The target is a HIT domain-containing protein from Chloroflexota.

Target sequence: MISGKVEANFVYQSDEVVAFLSEEQPNPYKVVVAPRKHIETIYDLDDQLAACIFQATVHVARAIRRASNCPGLSLVQANGHAAQQRVRHFHLHLLPRFPHDTALGRVFLRWEGCPAERSELERLAADLHAQLSHQSHSC

Starting nanobody binder, numbered sequentially along its chain: DVQLQESGGGLVQAGGSLRLSCAASGSIGDFFLTGWWRQAPGKEREFVARISDFGTTRLADSVKGRFTISIDSAENTLALQMNRLKPEDTAVYYCFAVGPYEYWGQGTQVTVSS

Co-folded model of the target and the binder:
């Protein structure tokens, strides 16, 4: 419909899986990985799609590490209201971690947002895209 | 298949208010990011506002202080409250949503007369 500008900052795309920068960047390069098929929770995930998702996750994780030089990475996935799942579509958060940060608590206990500017999100996406250009995306 | 439907557009006098709504065929809760762009006749389209699933909002500088974006929990819709409207706000307003794909609505016309 509207052409010329993509609102989302996709960094990985295949027929089965997408990854994009989250709007909130408590640490730079925080990415969300999700299947294209609408699956609400891990309980509805078939084995083949699970494998596709995790292979994409590994590729994106390597790109995050190279782009950010982060010494750690937390993978977080929530299923159901009791686990504070807010979007009813299965997704995996890849959160770069640094010593003494509070990023994990800010994302999953109380949102004390760290919104990134649009231009910064575009820069971060370009960096990850460059790191991912040398890898297979097929599952 | 996801469909987005805008409503609430129309004609309003300068200084007036208007509220746009966007409903998704599933639920607004199925998306990671939702928002609005607009395009005036003969102009490039421009960003207006967006809200993430965490509740983080962003507004274009041209509408800050006048527009508010929110999720209407009672209606399960995305809302754009537009106050102190100016003739410059005249445009087609498009809803967007980001999930496994980037989805866009058909647009709703807002016309602000002087």
């Amino acid at each position: 419909m509207i052409s010329g500008k993509v609102e989302a900052n996709f960094v990985y795309q295949s027929d089965e899986v997408v990854a994009f920068l989250s709007e909130e960047q408590p640490n730079p390069y925080k990415v969300v990985v999700a299947p294209r098929k609408h699956i609400e929770t891990i309980y509805d995930l078939d084995d083949q799609l699970a494998a596709c998702i995790f292979q994409a996750t590994v590729h994106v994780a390597r790109a995050i590490r190279r782009a950010s030089n982060c010494p750690g990475l937390s993978l977080v996935q929530a299923n159901g209201h009791a686990a504070q799942q807010r979007v009813r579509h299965f997704h995996l958060h890849l959160l770069p971690r640094f010593p003494h940060d509070t990023a994990l608590g800010r994302v999953f206990l109380r949102w004390e947002g760290c919104p990134a500017e649009r231009s910064e999100l575009e820069r971060l996406a370009a960096d990850l895209h460059a790191q991912l250009s040398h890898q297979s995306h097929s599952c | 298949d996801v469909q987005l439907q805008e409503s609430g557009g129309g004609l309003v006098q300068a200084g007036g208010s208007l509220r746009l709504s966007c409903a998704a065929s599933g639920s607004i809760g199925d998306f990671f990011l939702t928002g609005w762009w607009r395009q005036a006749p003969g102009k490039e389209r421009e960003f207006v506002a967006r809200i993430s699933d965490f509740g983080t909002t962003r507004l274009a500088d041209s509408v800050k202080g006048r527009f508010t974006i929110s999720i209407d929990s009672a209606e399960n819709t995305l809302a754009l409250q537009m106050n102190r409207l100016k003739p410059e706000d005249t445009a087609v307003y498009y809803c967007f949503a980001v999930g496994p794909y980037e989805y866009w609505g058909q647009g709703t016309q807002v016309t602000v007369s002087s």

The structures and effects described here all come from computational prediction, with nothing measured.

## Round 1: CDR1

What does the binder replacement F32->M do? The design ranks far lower, with no reliable binding pose. The original ring nestles among the target's F20, V32, V87, H89 and H91. Methionine is also hydrophobic, but this pocket probably prefers a flat, rigid side chain.

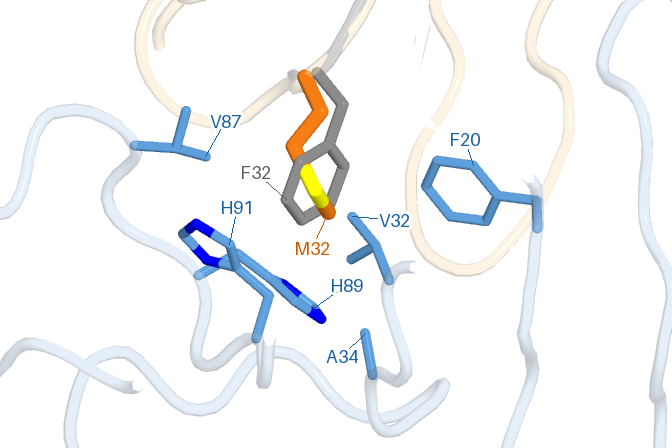
F32->M beside target F20, V32, V87, H89 and H91, with the old side chain gray, the new one orange and target residues blue. In every panel, a dashed line is a polar contact in that particular model; the text goes by what most predictions agree on, which may be fewer bonds.

## Round 2: CDR3

How does Y101->E + E102->Q fare? The ranking is essentially unchanged, and neither replacement is kept. E101 forms a salt bridge with target R36, where tyrosine packed, and Q102 adds a hydrogen bond to the target's K5 backbone. Losses may offset this: binder V98 leaves target A8, and binder P100 loses its backbone hydrogen bond to R36.

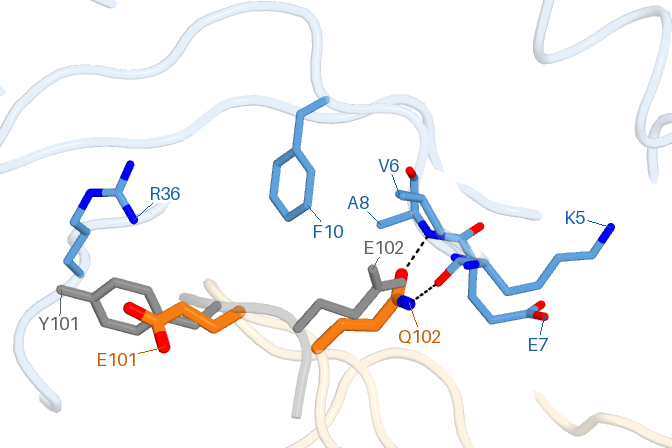
Y101->E + E102->Q with target K5, V6, E7, A8, F10 and R36.

## Round 3: CDR2

What follows from D53->V? The modelled interface deteriorates. Valine keeps aspartate's contact with target V87 and also reaches R86, so the contacts do not explain the drop.

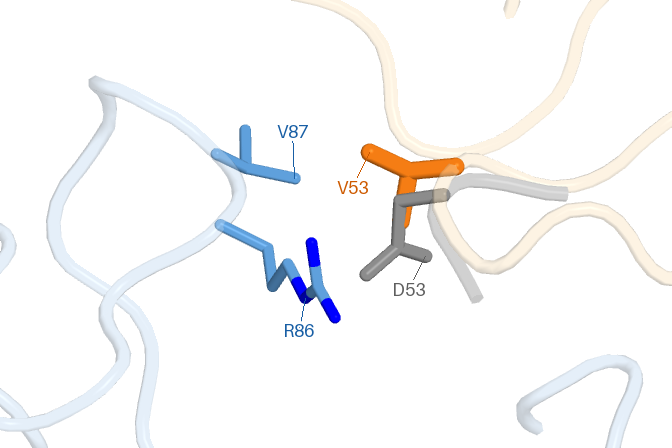
D53->V with target R86 and V87.

## Round 4: CDR2 and CDR3

Where does R50->H + P100->T rank? Far lower, and the model cannot place the binder with confidence. Binder R50 forms salt bridges with target E7 and E23, which a shorter, mostly neutral histidine is unlikely to maintain. Binder P100 rests against target R36 and H89, so either replacement could be responsible.

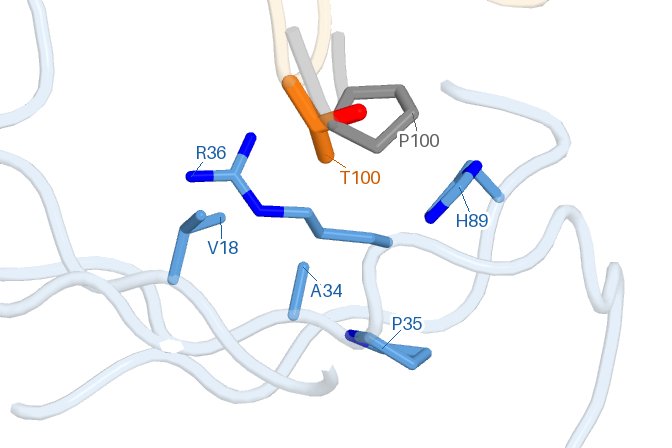
P100->T with target V18, A34, P35, R36 and H89.

## Round 5: CDR1 and CDR3

What comes of F31->R + F32->W + E102->I? The modelled interface deteriorates sharply, leaving no dependable pose. In the starting design, F31 only grazes target V87, while E102 hydrogen-bonds to the target backbone at E7 and A8. Isoleucine has no polar side chain to offer there, and tryptophan may overfill the F32 pocket, but the effects cannot be separated.

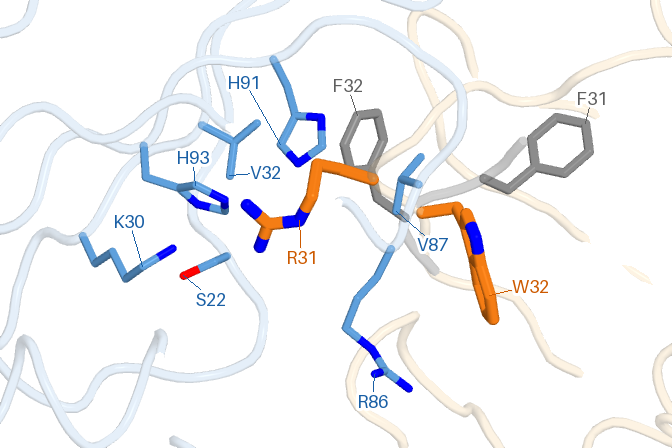
F31->R + F32->W, laid onto the earlier design's pose, with target V32, R86, V87 and H91.

## Round 6: CDR1 and CDR3

And D30->F + F32->Q + P100->Q? This design ranks much lower, its placement uncertain. Glutamine brings a polar amide to the pocket that held F32, a plausible cause. However, the binder also replaces D30, which touches target H38, and P100, which touches target R36 and H89.

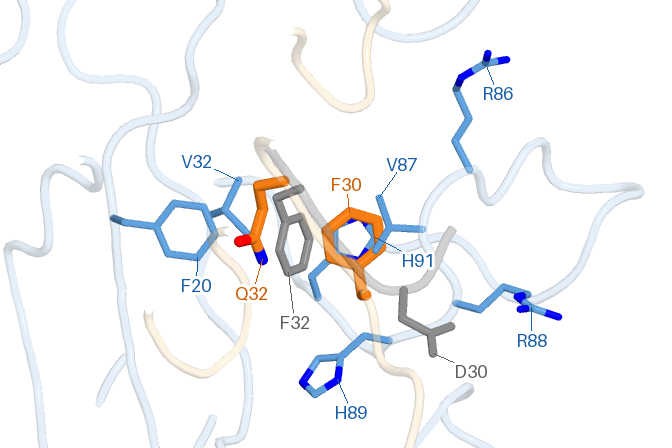
D30->F + F32->Q, laid onto the earlier design's pose, with target F20, V32, V87, R88 and H89.

## Round 7: CDR2 and CDR3

What is the effect of T56->S + R58->T + E102->Q? The modelled interface improves, and all three carry forward in the best design so far. S56 preserves the hydrogen bond to target E24 and the packing on P115. T58 gives up a salt bridge with target E23, and binder F54 loses touch with target H93.

Q102 keeps its hydrogen bonds to the target backbone while removing a negative charge near target E7. That may help, although round 2 included it without a net gain.

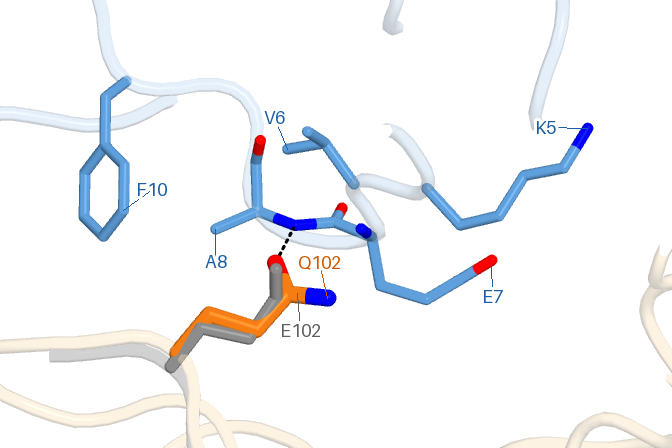
E102->Q with target K5, V6, E7, A8 and F10.

## Round 8: CDR3

How does G99->A compare with the best design so far? It ranks lower. Glycine hardly reaches target F10 and F20, and alanine only brushes H89. Binder P100 gains packing on target V18 and F20 but loses its hydrogen bond to R36, while binder F32 leaves target V32. The methyl group may disturb the loop without adding a useful contact of its own.

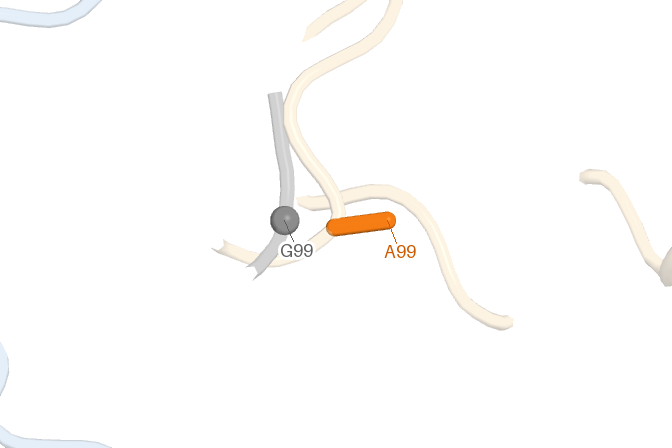
Close-up of G99->A, with no target residue near enough to be drawn.

## Round 9: CDR1 and CDR2

What happens with S27->D + R50->P + D53->F? The ranking falls steeply, and no credible pose emerges. Proline cannot supply R50's salt bridges to target E7 and E23, and may distort the binder's backbone. The other replacements alter S27, which hydrogen-bonds to target R88, and D53, which lies against target V87, so the cause remains open.

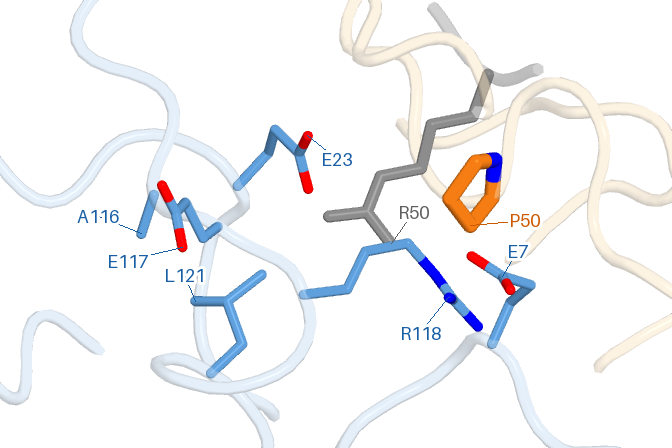
R50->P, laid onto the earlier design's pose, with target E7, E23 and R118.

## Round 10: CDR1

What does F32->P bring? The modelled interface deteriorates greatly, with no trustworthy pose. Proline's small ring is unlikely to span the pocket between target F20 and H91, and it constrains the loop. As with methionine, changing this one residue is enough to unsettle the prediction.

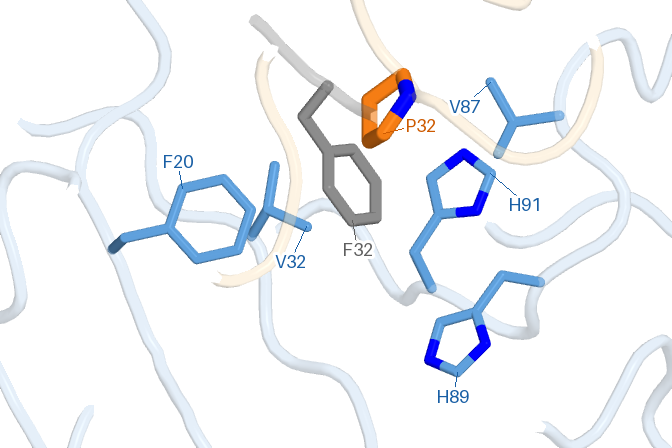
F32->P with target F20, V32, V87, H89 and H91.

## Round 11: CDR2 and CDR3

How does D53->E + Y101->D turn out? The pair ranks lower. E53 stays on target V87 and makes a backbone hydrogen bond to R86, but D101 abandons tyrosine's packing on target R36 and merely skims F10. Binder R50 also loses its salt bridge to target E7, and binder P100 its hydrogen bond to R36. These losses plausibly outweigh the gain.

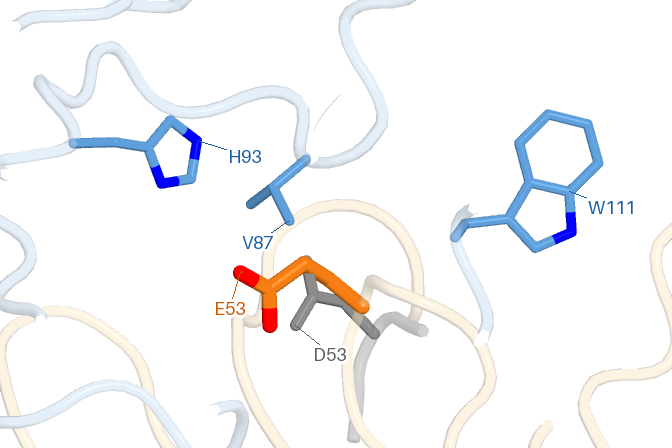
D53->E with target V87, H93 and W111.

## Round 12: CDR2 and CDR3

What about F54->Y + P100->A? The modelled interface deteriorates. Y54 retains the packing on target E24, V107 and W111 and adds a hydrogen bond to the V107 backbone. A100 still bonds to target R36 but no longer reaches H89. That lost packing, or the cost of burying a hydroxyl, could account for the decline.

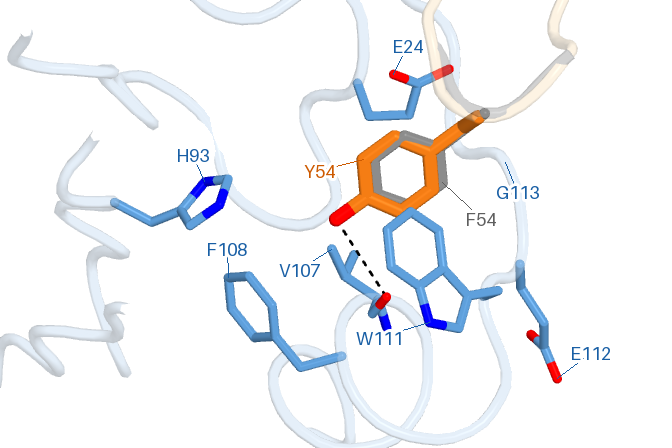
F54->Y with target E24, V107 and W111.

## Round 13: CDR2

Where does R50->K leave the design? It ranks higher and becomes the best design so far. Lysine keeps both salt bridges, to target E7 and E23, and adds packing on E7, although binder S27 loses its hydrogen bond to target R88. The positively charged target R118 remains close. Lysine's smaller charged tip may fit better between these residues.

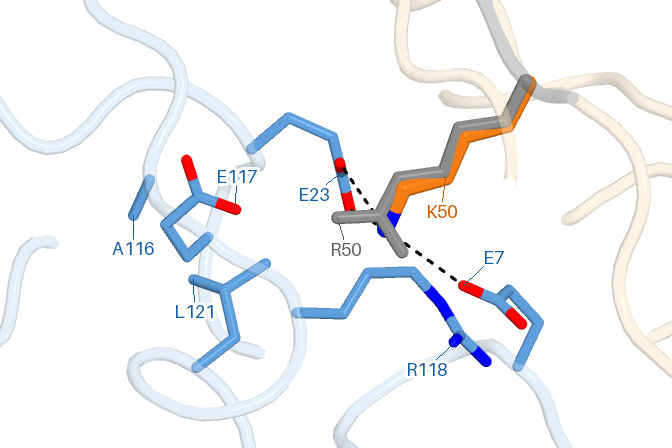
R50->K with target E7, E23 and R118.

## Round 14: CDR2

What results from F54->N + S56->H? The design ranks far lower. N54 hydrogen-bonds to target E24 and touches R86 and W111, but loses V107. H56 gives up serine's hydrogen bond to E24 and its packing on target P115, and binder S52 and D53 lose hydrogen bonds too. New bonds from CDR1 to target R88 do not compensate, suggesting that this patch needs an aromatic ring, small polar neighbours, or both.

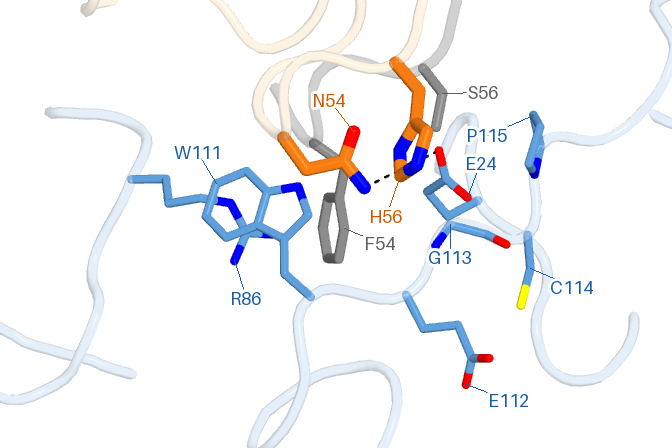
F54->N + S56->H with target E24, R86, W111 and P115.

## Round 15: CDR3

How does G99->L + P100->A fare? The modelled interface improves, and both replacements are kept. L99 packs against target H89, which binder F32 and A100 no longer contact, and A100 preserves the backbone hydrogen bond to target R36. Binder D30 gains a salt bridge and a hydrogen bond with target R88, while binder G29 loses its bond there.

Leucine may supply the H89 packing missing in round 12, with a reach that alanine lacked in round 8. Neither replacement is tested alone, so the credit stays with the pair.

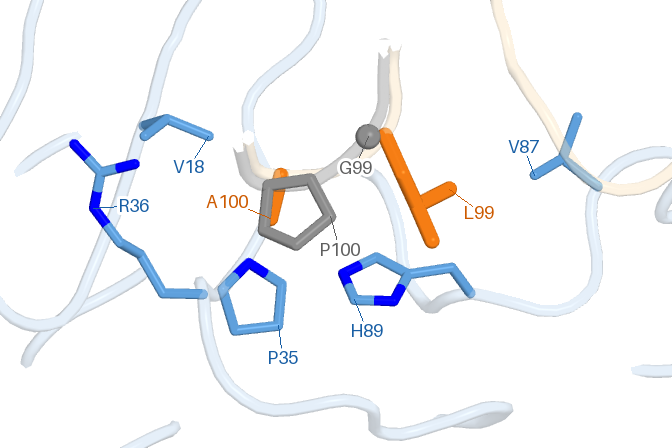
G99->L + P100->A with target V18, P35, R36, V87 and H89.

## What the target wants

The best design overall carries R50->K + T56->S + R58->T + G99->L + P100->A + E102->Q. It ranks far higher than the start, with a confidently predicted interface.

Final sequence: DVQLQESGGGLVQAGGSLRLSCAASGSIGDFFLTGWWRQAPGKEREFVAKISDFGSTTLADSVKGRFTISIDSAENTLALQMNRLKPEDTAVYYCFAVLAYQYWGQGTQVTVSS

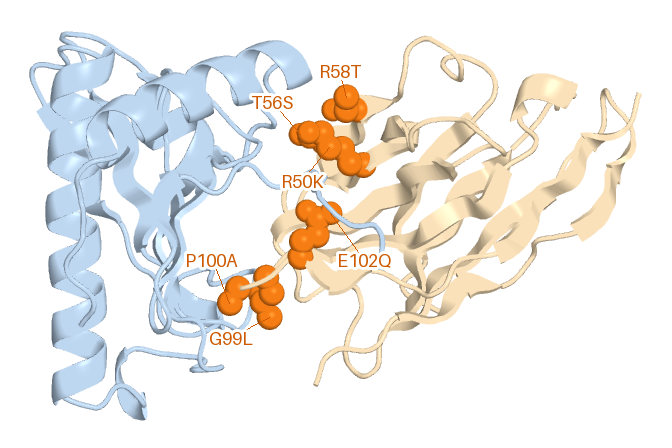
The whole final complex, with the target pale blue, the binder pale orange and the changed side chains as orange spheres.

The predictions favor phenylalanine at binder position 32, in the pocket of target F20, V32, V87 and H91, and at 54, against target V107 and W111. They favor a positive charge at 50, preferably lysine, between target E7 and E23, and small hydroxyl side chains at 52 and 56 for target E24.

In CDR3, they favor L99 on target H89 together with A100 bonded to target R36, and a polar residue such as glutamine at 102 along the target's E7 and A8 backbone. Binder framework residues W37, R45, Y94 and W104 hold the target's N-terminal stretch, but replacements there are untested.

The predictions argue against replacing F32, and against valine at 53 or alanine alone at 99. Removing the charge at 50 or changing F54 also looks unfavorable, though these are only tried alongside other replacements.